# Antibody swaps against Nostoc heterocyst ferredoxin

The target is the heterocyst ferredoxin of Nostoc sp.: ASYQVRLINKKQDIDTTIEIDEETTILDGAEENGIELPFSCHSGSCSSCVGKVVEGEVDQSDQIFLDDEQMGKGFALLCVTYPRSNCTIKTHQEPYLA

The starting antibody Fv, with its heavy chain (HC) and light chain (LC) each numbered sequentially: VH: QVQLQESGPGLVKPSETLSLTCTVSGFKVGRHDWHWVRQAPGKGLEWLGVIDYKGKTIYNTPFTSRLTISVDTSKNQFSLKLSSVTAADTAVYYCARSQLRWLKHWGQGTLVTVSS VL: EIVLTQSPDFQSVTPKEKVTITCRASQSVGNYLHWYQQKPDQSPKLLIKHASRPMSGIPSRFSGSGSGTDFTLTINSLEAEDAATYYCQQEDNGRFTFGQGTKLEIK

Predicted starting complex, target first:
Amino acid sequence: ASYQVRLINKKQDIDTTIEIDEETTILDGAEENGIELPFSCHSGSCSSCVGKVVEGEVDQSDQIFLDDEQMGKGFALLCVTYPRSNCTIKTHQEPYLA
Amino acid sequence: QVQLQESGPGLVKPSETLSLTCTVSGFKVGRHDWHWVRQAPGKGLEWLGVIDYKGKTIYNTPFTSRLTISVDTSKNQFSLKLSSVTAADTAVYYCARSQLRWLKHWGQGTLVTVSS
Amino acid sequence: EIVLTQSPDFQSVTPKEKVTITCRASQSVGNYLHWYQQKPDQSPKLLIKHASRPMSGIPSRFSGSGSGTDFTLTINSLEAEDAATYYCQQEDNGRFTFGQGTKLEIK
């Protein structure tokens, strides 16, 4: 199944909805649609790719950097995050990670 | 849609260098990890090596003295050079992209025959 | 170096039968063991990741199990299109290795 994923970030001039397959990461799906999001490790072990899920559901079971509180606030490592519904995701969220 | 396409000579003489290129579309080559895998006729898959997004290479041990994997970002390609080939290097060669710890995207493969 | 040993090397099977293929690792790989299907004259295709998680679009007759050193790929009701060679694969410190392969043919 594929989902409509809205990527937003005002400072980066991003507000675009793209179609991403359930086995494609948000990072990869963005790149396939011409949107280069930040990354470093590709492994879910660092925070460079972090975004914030505002609406919808994702699977980031492969991530190993964020704690439960951070994930509860909606943070997700987009390099290992897969969509599981139509969703809205704020990109470039590393500065807001606490 | 990510696509990988191998290209290069299908016939290489013994003792020469086997040289292959993988052309990548849908992704920028400098942002991902890229592998070469080969398969001799009737045999299993043999991993040759990887070049990661930072340019670091890891080669399978039997090939460390003969193998070079490199990236050309201007052409969105990565390549393989295998020196001093023998008939034992006759195989179908695949380029591939890893995601985490598995190979998710594969090229169609290209047969390289090493023969006089 | 981690060695993956598959069993059997070859099996001739009747359609509708249950098929079991094993992969044994020389050291523990946790659940980081992946299965590929390669049909004749085609590139390998990732079938199952993390020992037991099928990729999207893989028929439900395929399942994987195991952890540590012993892993199994099961096809619960074999179909003619499943005639292929199956490989297990692991990664350790950037180095990928494959099992030697298990070829399935239809009787």
């Amino acid at each position: 199944a594929s989902y409509q994923v809205r990527l937003i970030n005002k400072k980066q001039d991003i507000d675009t909805t793209i179609e991403i397959d359930e086995e494609t990461t948000i990072l990869d799906g963005a790149e396939e649609n011409g949107i280069e999001l930040p990354f470093s490790c590709h492994s879910g072990s660092c925070s460079s790719c972090v975004g914030k899920v505002v609406e919808g559901e994702v699977d980031q079971s492969d991530q190993i950097f964020l704690d439960d509180e951070q994930m509860g606030k909606g943070f997700a490592l987009l390099c290992v995050t897969y969509p599981r519904s139509n969703c809205t995701i704020k990109t470039h969220q590393e500065p807001y990670l606490a | 849609q990510v696509q990988l396409q191998e290209s290069g000579p299908g016939l290489v003489k013994p003792s020469e260098t086997l040289s292959l290129t993988c052309t990548v579309s849908g992704f920028k080559v400098g942002r991902h990890d890229w592998h070469w895998v080969r398969q001799a006729p009737g045999k299993g898959l043999e991993w040759l090596g990887v070049i990661d997004y930072k340019g670091k290479t890891i080669y399978n041990t039997p090939f460390t003295s003969r193998l070079t994997i490199s990236v050309d970002t201007s052409k969105n390609q990565f390549s393989l050079k295998l020196s001093s080939v023998t008939a034992a290097d006759t195989a179908v060669y695949y380029c591939a992209r890893s995601q985490l710890r598995w190979l998710k995207h594969w090229g169609q493969g290209t047969l390289v025959t090493v023969s006089s | 170096e981690i060695v993956l040993t598959q069993s059997p090397d070859f099996q001739s099977v009747t359609p509708k039968e249950k098929v079991t293929i094993t992969c044994r690792a020389s050291q523990s790989v946790g659940n980081y063991l992946h299965w590929y299907q390669q049909k004749p004259d085609q590139s390998p295709k990732l079938l199952i990741k993390h020992a037991s998680r099928p990729m999207s679009g893989i028929p439900s007759r395929f399942s994987g199990s195991g952890s540590g050193t012993d892993f199994t790929l099961t096809i619960n009701s074999l179909e003619a299109e499943d005639a292929a060679t199956y490989y297990c694969q692991q990664e350790d410190n950037g180095r990928f290795t494959f099992g030697q392969g298990t070829k399935l043919e239809i009787k």

All structures and binding effects described here are predicted by computation rather than measured in a laboratory.

## The second and third HC loops

HC Y53 lies against target F39, S40 and H42 and hydrogen-bonds to the S40 backbone, while HC Q99 only grazes target T25, D28 and Y82. What do the swaps HC Y53H and HC Q99E do together?

The predicted effect is positive, and both enter the running best. The smaller histidine keeps the backbone bond and the contact with target F39. The glutamate rests against target Y82 and hydrogen-bonds to it, despite the like charge of target D28 nearby. This trial cannot say which swap deserves the credit.

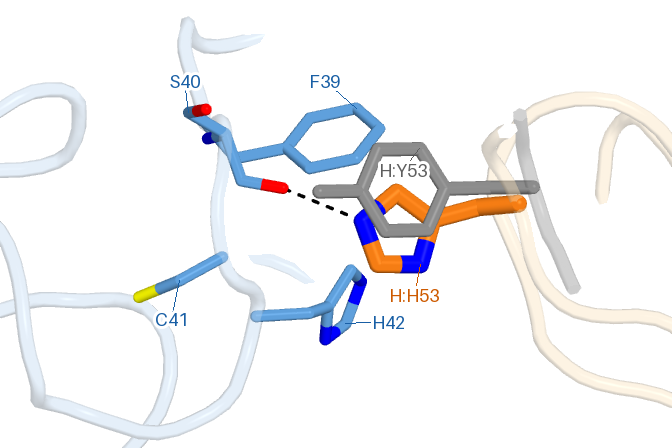
HC Y53H is shown beside target F39, S40, C41 and H42, with the old side chain gray, the new one orange and target residues blue. Dashes in these pictures mark polar contacts in a single prediction; a bond that most other predictions lack is treated as absent in the text.

HC I58 has no stable contact with the target, whereas HC E99 engages target Y82. How does the design respond to HC I58N with HC E99N?

The pair has a negative predicted effect and is dropped. HC N99 still hydrogen-bonds to target Y82 but no longer lies against it, and HC L100 loses target V80. The shorter side chain may fill this spot less well, though an indirect cost from HC I58N is also possible.

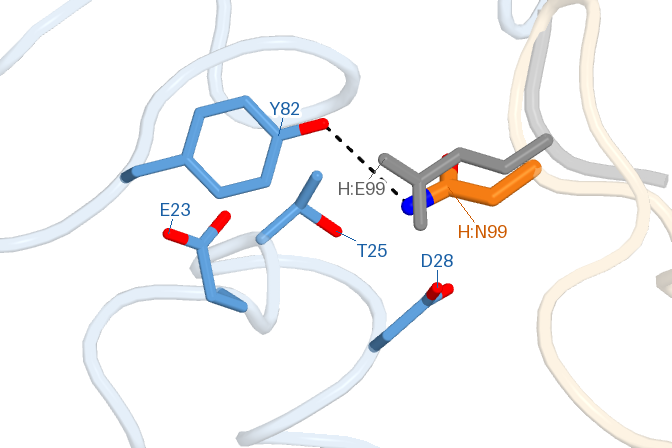
HC E99N appears among target E23, T25, D28 and Y82.

HC K54 just brushes target S40, and HC K56 has no regular partner. What follows from HC K54L and HC K56V?

The predicted effect is negative, so both lysines stay. Neither hydrophobic replacement finds a lasting contact. This ferredoxin is rich in acidic residues, and removing positive charge may weaken an attraction that acts without direct contact.

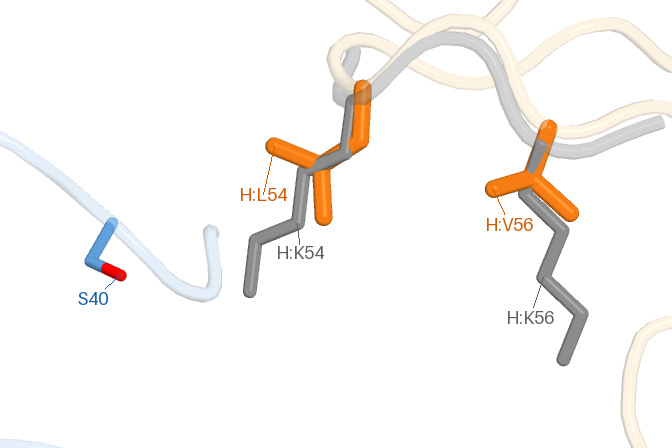
HC K54L and HC K56V are shown with target S40.

## The second LC loop

LC P54 makes only glancing contact with target E23. Does LC P54H change the prediction?

The predicted effect is about neutral, and the running best keeps proline. Histidine touches target E23 just as lightly. Nearby, LC K49 gains a hydrogen bond to target Y82, while LC R53 loses a salt bridge and LC S56 loses hydrogen bonds, with no evident net consequence.

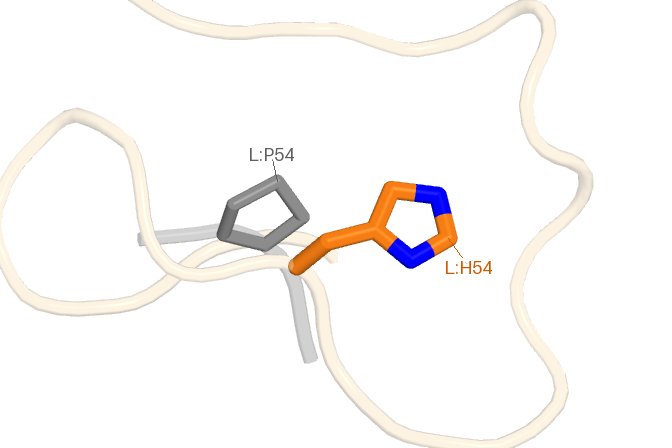
LC P54H is shown with no target residue near enough to draw.

## HC positions around target S40, S43 and Y82

HC L100 nestles against target S43, D62 and V80, while HC K54 skims target S40. What comes of combining HC K54D with HC L100A?

The result is a negative predicted effect, and neither swap is kept. Alanine retains target S43 and forms a backbone-to-backbone hydrogen bond with target H42, but no longer reaches D62 or V80. The aspartate has no lasting partner. Lost bulk, a charge reversal near an acidic target, or both could be responsible.

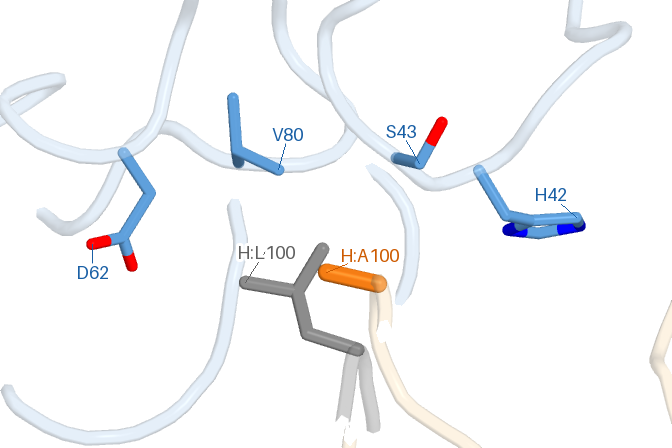
HC L100A is drawn with target H42, S43, D62 and V80.

HC E99 bonds to target Y82 close to target D28, and HC K56 holds no steady contact. What happens when HC K56V accompanies HC E99Q, which restores the starting glutamine?

There is essentially no predicted change, so the running best stands. Valine makes no stable contact, and glutamine only grazes target Y82 and its surroundings. Unless these swaps offset each other, the bond to Y82 adds little overall, which points toward HC Y53H as the source of the first trial's gain.

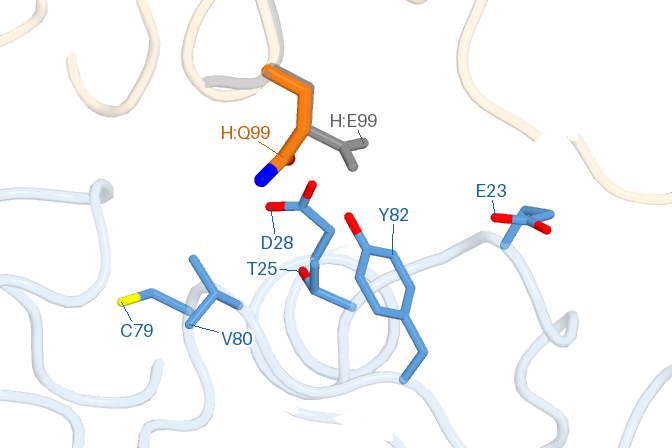
HC E99Q is shown among target E23, T25, D28, C79, V80 and Y82.

With HC K54 only brushing target S40, what does HC K54L do alone?

Its predicted effect is negative, and lysine remains. Leucine finds no steady partner, and across the interface LC R53 loses its salt bridge to target D62 while LC S56 parts from target E22. This swap could by itself account for the earlier result with HC K56V. Longer-range attraction is a plausible reason why such a lightly touching lysine matters.

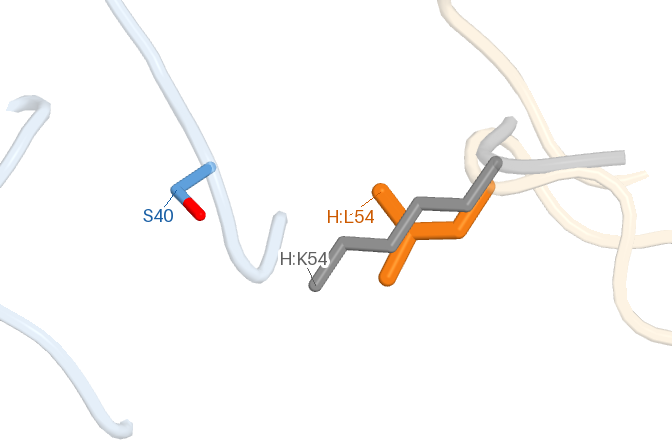
HC K54L is drawn near target S40.

HC K54 and LC P54 lightly touch target S40 and E23, respectively. How do HC K54D and LC P54L fare together?

They are negative in predicted effect and are not carried forward. Neither new residue holds on to the target. LC P54L may contribute, but each trial removing HC K54 has now fared worse, consistent with a preference for positive charge there.

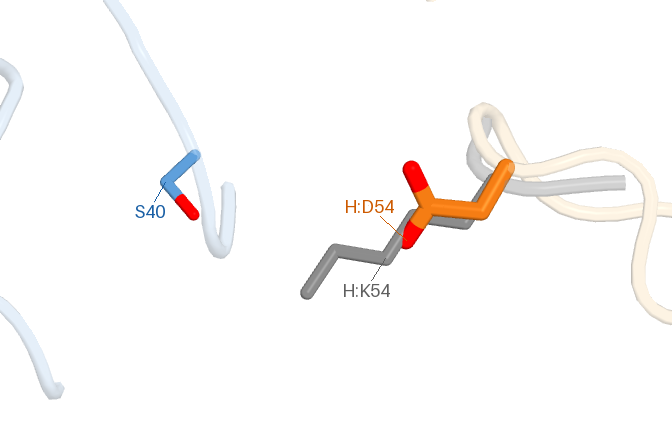
HC K54D appears alongside target S40.

## The first and third HC loops

HC F27 lies across target D28, E31 and E32, an acidic stretch of helix. What is the effect of HC F27R?

The predicted effect is strongly negative, and phenylalanine stays. The complex cannot be modelled reliably, so there are no new contacts to interpret. Although arginine complements the charge, the flat ring may supply a fit against the helix that a flexible, charged side chain cannot.

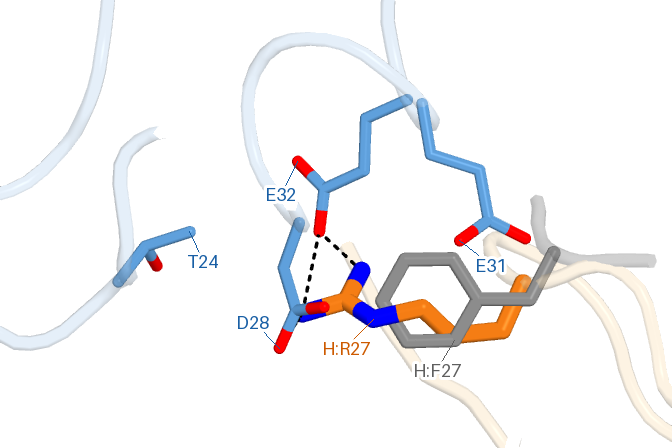
HC F27R is shown with target T24, D28, E31 and E32.

HC H32 touches and hydrogen-bonds to target E31, and HC L100 sits against target S43, D62 and V80. What if both become tyrosine, through HC H32Y and HC L100Y?

A large negative effect is predicted, leaving the running best unchanged. No dependable arrangement of the complex emerges. Tyrosine is larger than either original residue, so crowding is a reasonable guess, but the cost cannot be assigned to one position.

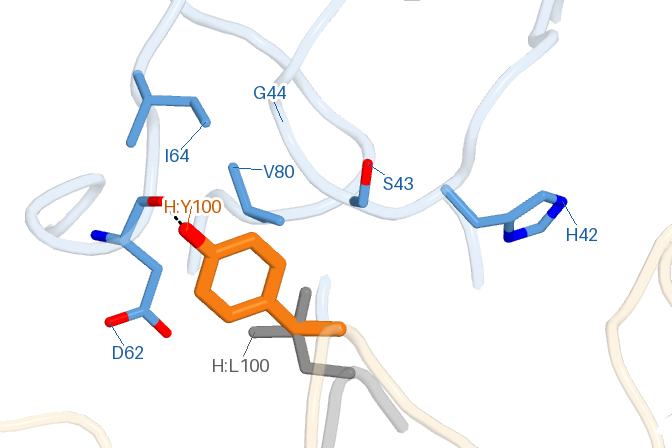
HC L100Y is drawn among target H42, S43, G44, D62, I64 and V80.

## The first and third LC loops

Neither LC Y32 nor LC D92 is in regular contact with the target. What do LC Y32N and LC D92E bring?

Their predicted effect is positive, and both join the running best. The new residues make no steady target contact either, so the contacts do not explain the gain, and neither swap can be singled out.

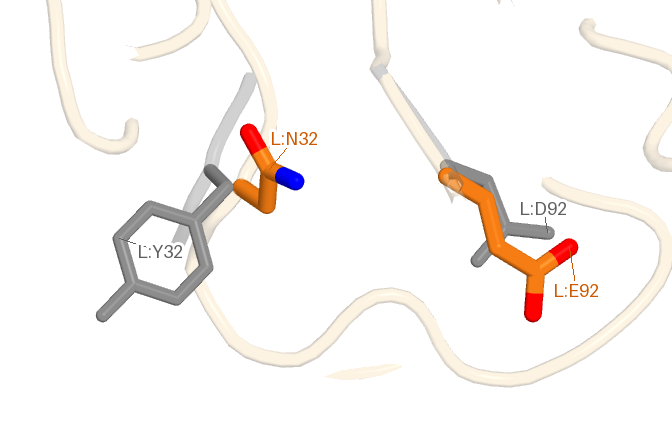
LC Y32N and LC D92E appear with no target residue close enough to include.

## The second loop of each chain

HC H53 meets target F39 and bonds to the target S40 backbone, while LC M55 grazes target E23. Where do HC H53W and LC M55H lead?

The predicted effect is strongly negative, and both are discarded. Tryptophan keeps the backbone bond and covers target F39, S40 and H42, much as the starting tyrosine does, while LC H55 still only grazes E23. Elsewhere, HC R31 no longer lies against target E31, and hydrogen bonds to target Y82 and S61 disappear. The bulky ring may shift the antibody's seating, though the LC swap could also be at fault.

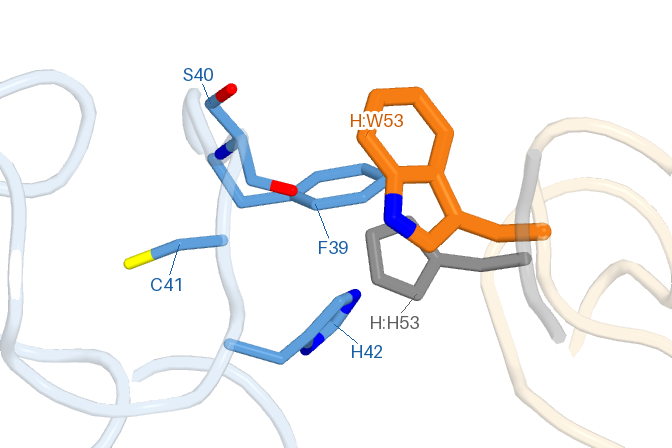
HC H53W is shown next to target F39, S40, C41 and H42.

LC H50 forms a hydrogen bond with target D62. How does LC H50R compare?

This swap has a positive predicted effect and becomes part of the running best. Arginine lies against target D62, forms a salt bridge with it and hydrogen-bonds to target S61. Among other shifts, LC R53 gives up its own bridge to D62, and LC K49 gains a bond to target Y82. Arginine is longer than histidine and reliably charged, which probably suits this acidic loop.

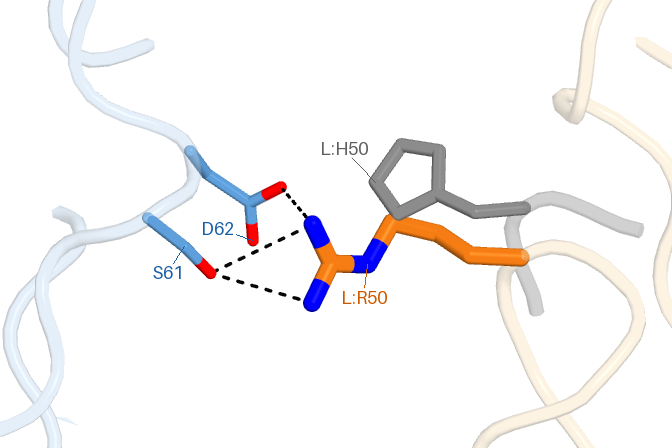
LC H50R is drawn with target S61 and D62.

LC R53 makes a salt bridge to target D59 but also sits near the like charge of target R84. What results from LC R53N?

The effect is predicted to be negative, so arginine is retained. Asparagine has no lasting target contact, and LC R50 no longer rests against target D62. The bridge to D59 appears to be worth more than any relief from repulsion by R84.

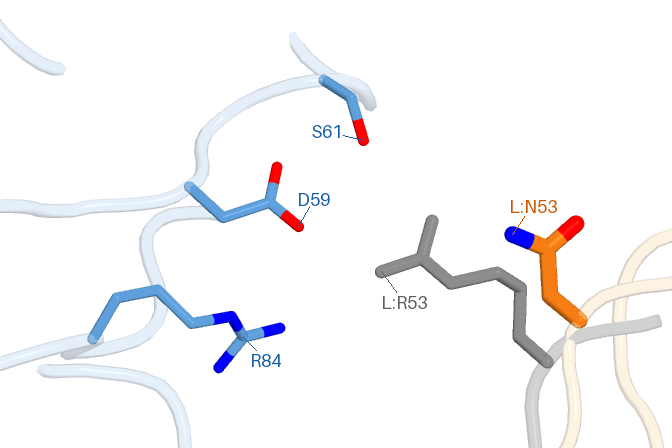
LC R53N appears with target D59, S61 and R84.

## The first HC loop

HC R31 lies along target E31, E36 and F39, forms a salt bridge with E31 and hydrogen-bonds to the target L37 backbone. Its own backbone bonds to target H42. What does HC R31Y do?

The predicted effect is negative, and the swap is not adopted. Tyrosine still lies along target E31, E36 and F39 and adds a hydrogen bond to E36, but the salt bridge and the bonds to L37 and H42 are gone. Covering similar surface seems a poor substitute for those polar links.

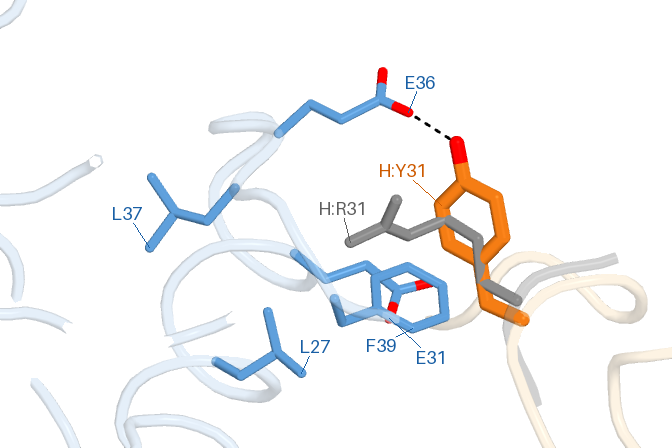
HC R31Y is shown among target L27, E31, E36, L37 and F39.

Starting from the same arginine, with its bridge to target E31 and bonds to target L37 and H42, how does HC R31W fare?

Here too the predicted effect is negative, and arginine stays. Tryptophan rests on target E31, E36 and F39 without any salt bridge or hydrogen bond. Both aromatic swaps also cost HC H53 its contact with F39. Together they suggest that arginine's charge and flexible reach matter more here than a broad ring.

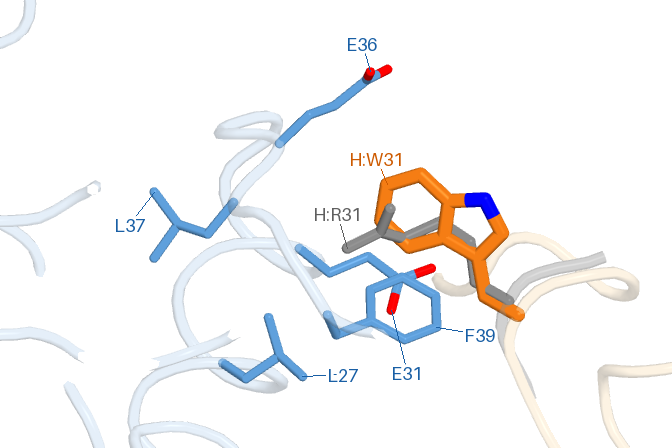
HC R31W is drawn beside target L27, E31, E36, L37 and F39.

## The whole interface

The overall best design carries HC Y53H, HC Q99E, LC Y32N, LC D92E and LC H50R. Relative to the start, their combined predicted effect is strongly positive, although the interface is modelled with only moderate confidence.

Its sequence is: VH: QVQLQESGPGLVKPSETLSLTCTVSGFKVGRHDWHWVRQAPGKGLEWLGVIDHKGKTIYNTPFTSRLTISVDTSKNQFSLKLSSVTAADTAVYYCARSELRWLKHWGQGTLVTVSS VL: EIVLTQSPDFQSVTPKEKVTITCRASQSVGNNLHWYQQKPDQSPKLLIKRASRPMSGIPSRFSGSGSGTDFTLTINSLEAEDAATYYCQQEENGRFTFGQGTKLEIK

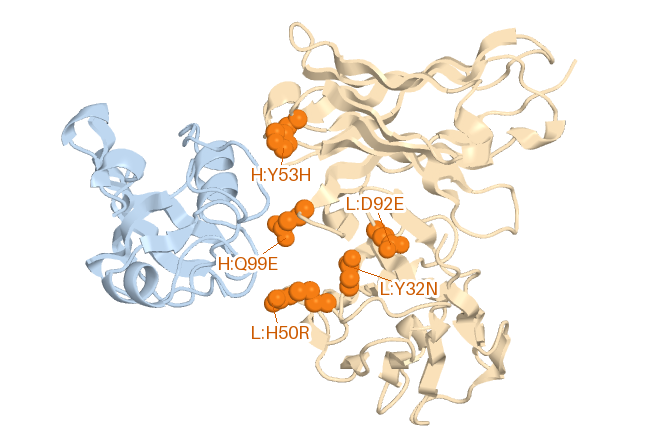
The whole final complex is shown with the target pale blue, the binder pale orange and side chains that differ from the start as orange spheres.

The predictions favor long, positively charged side chains facing this target's acidic residues: HC R31 at target E31, LC R50 at target D62 and LC R53 at target D59. HC K28, HC R97 and LC K49 form similar bridges to target E36, D28 and E23, respectively, though no trial tests them. Lysine is also preferred at HC position 54, despite its scant direct contact.

Shape appears to count as well. The favored design sets the ring of HC F27 against the target helix, bonds HC H32 to target E31, places the compact HC H53 by target F39 and S40, and fits HC L100 against target S43, D62 and V80. HC position 99 seems to accept glutamate or glutamine.

The predictions argue against arginine at HC position 27, large aromatic rings at HC position 31, and removing the positive charge of HC K54 or LC R53. On the less certain evidence of paired swaps, they also discourage enlarging HC H32 or HC H53, shortening HC E99, and making HC L100 much smaller or larger.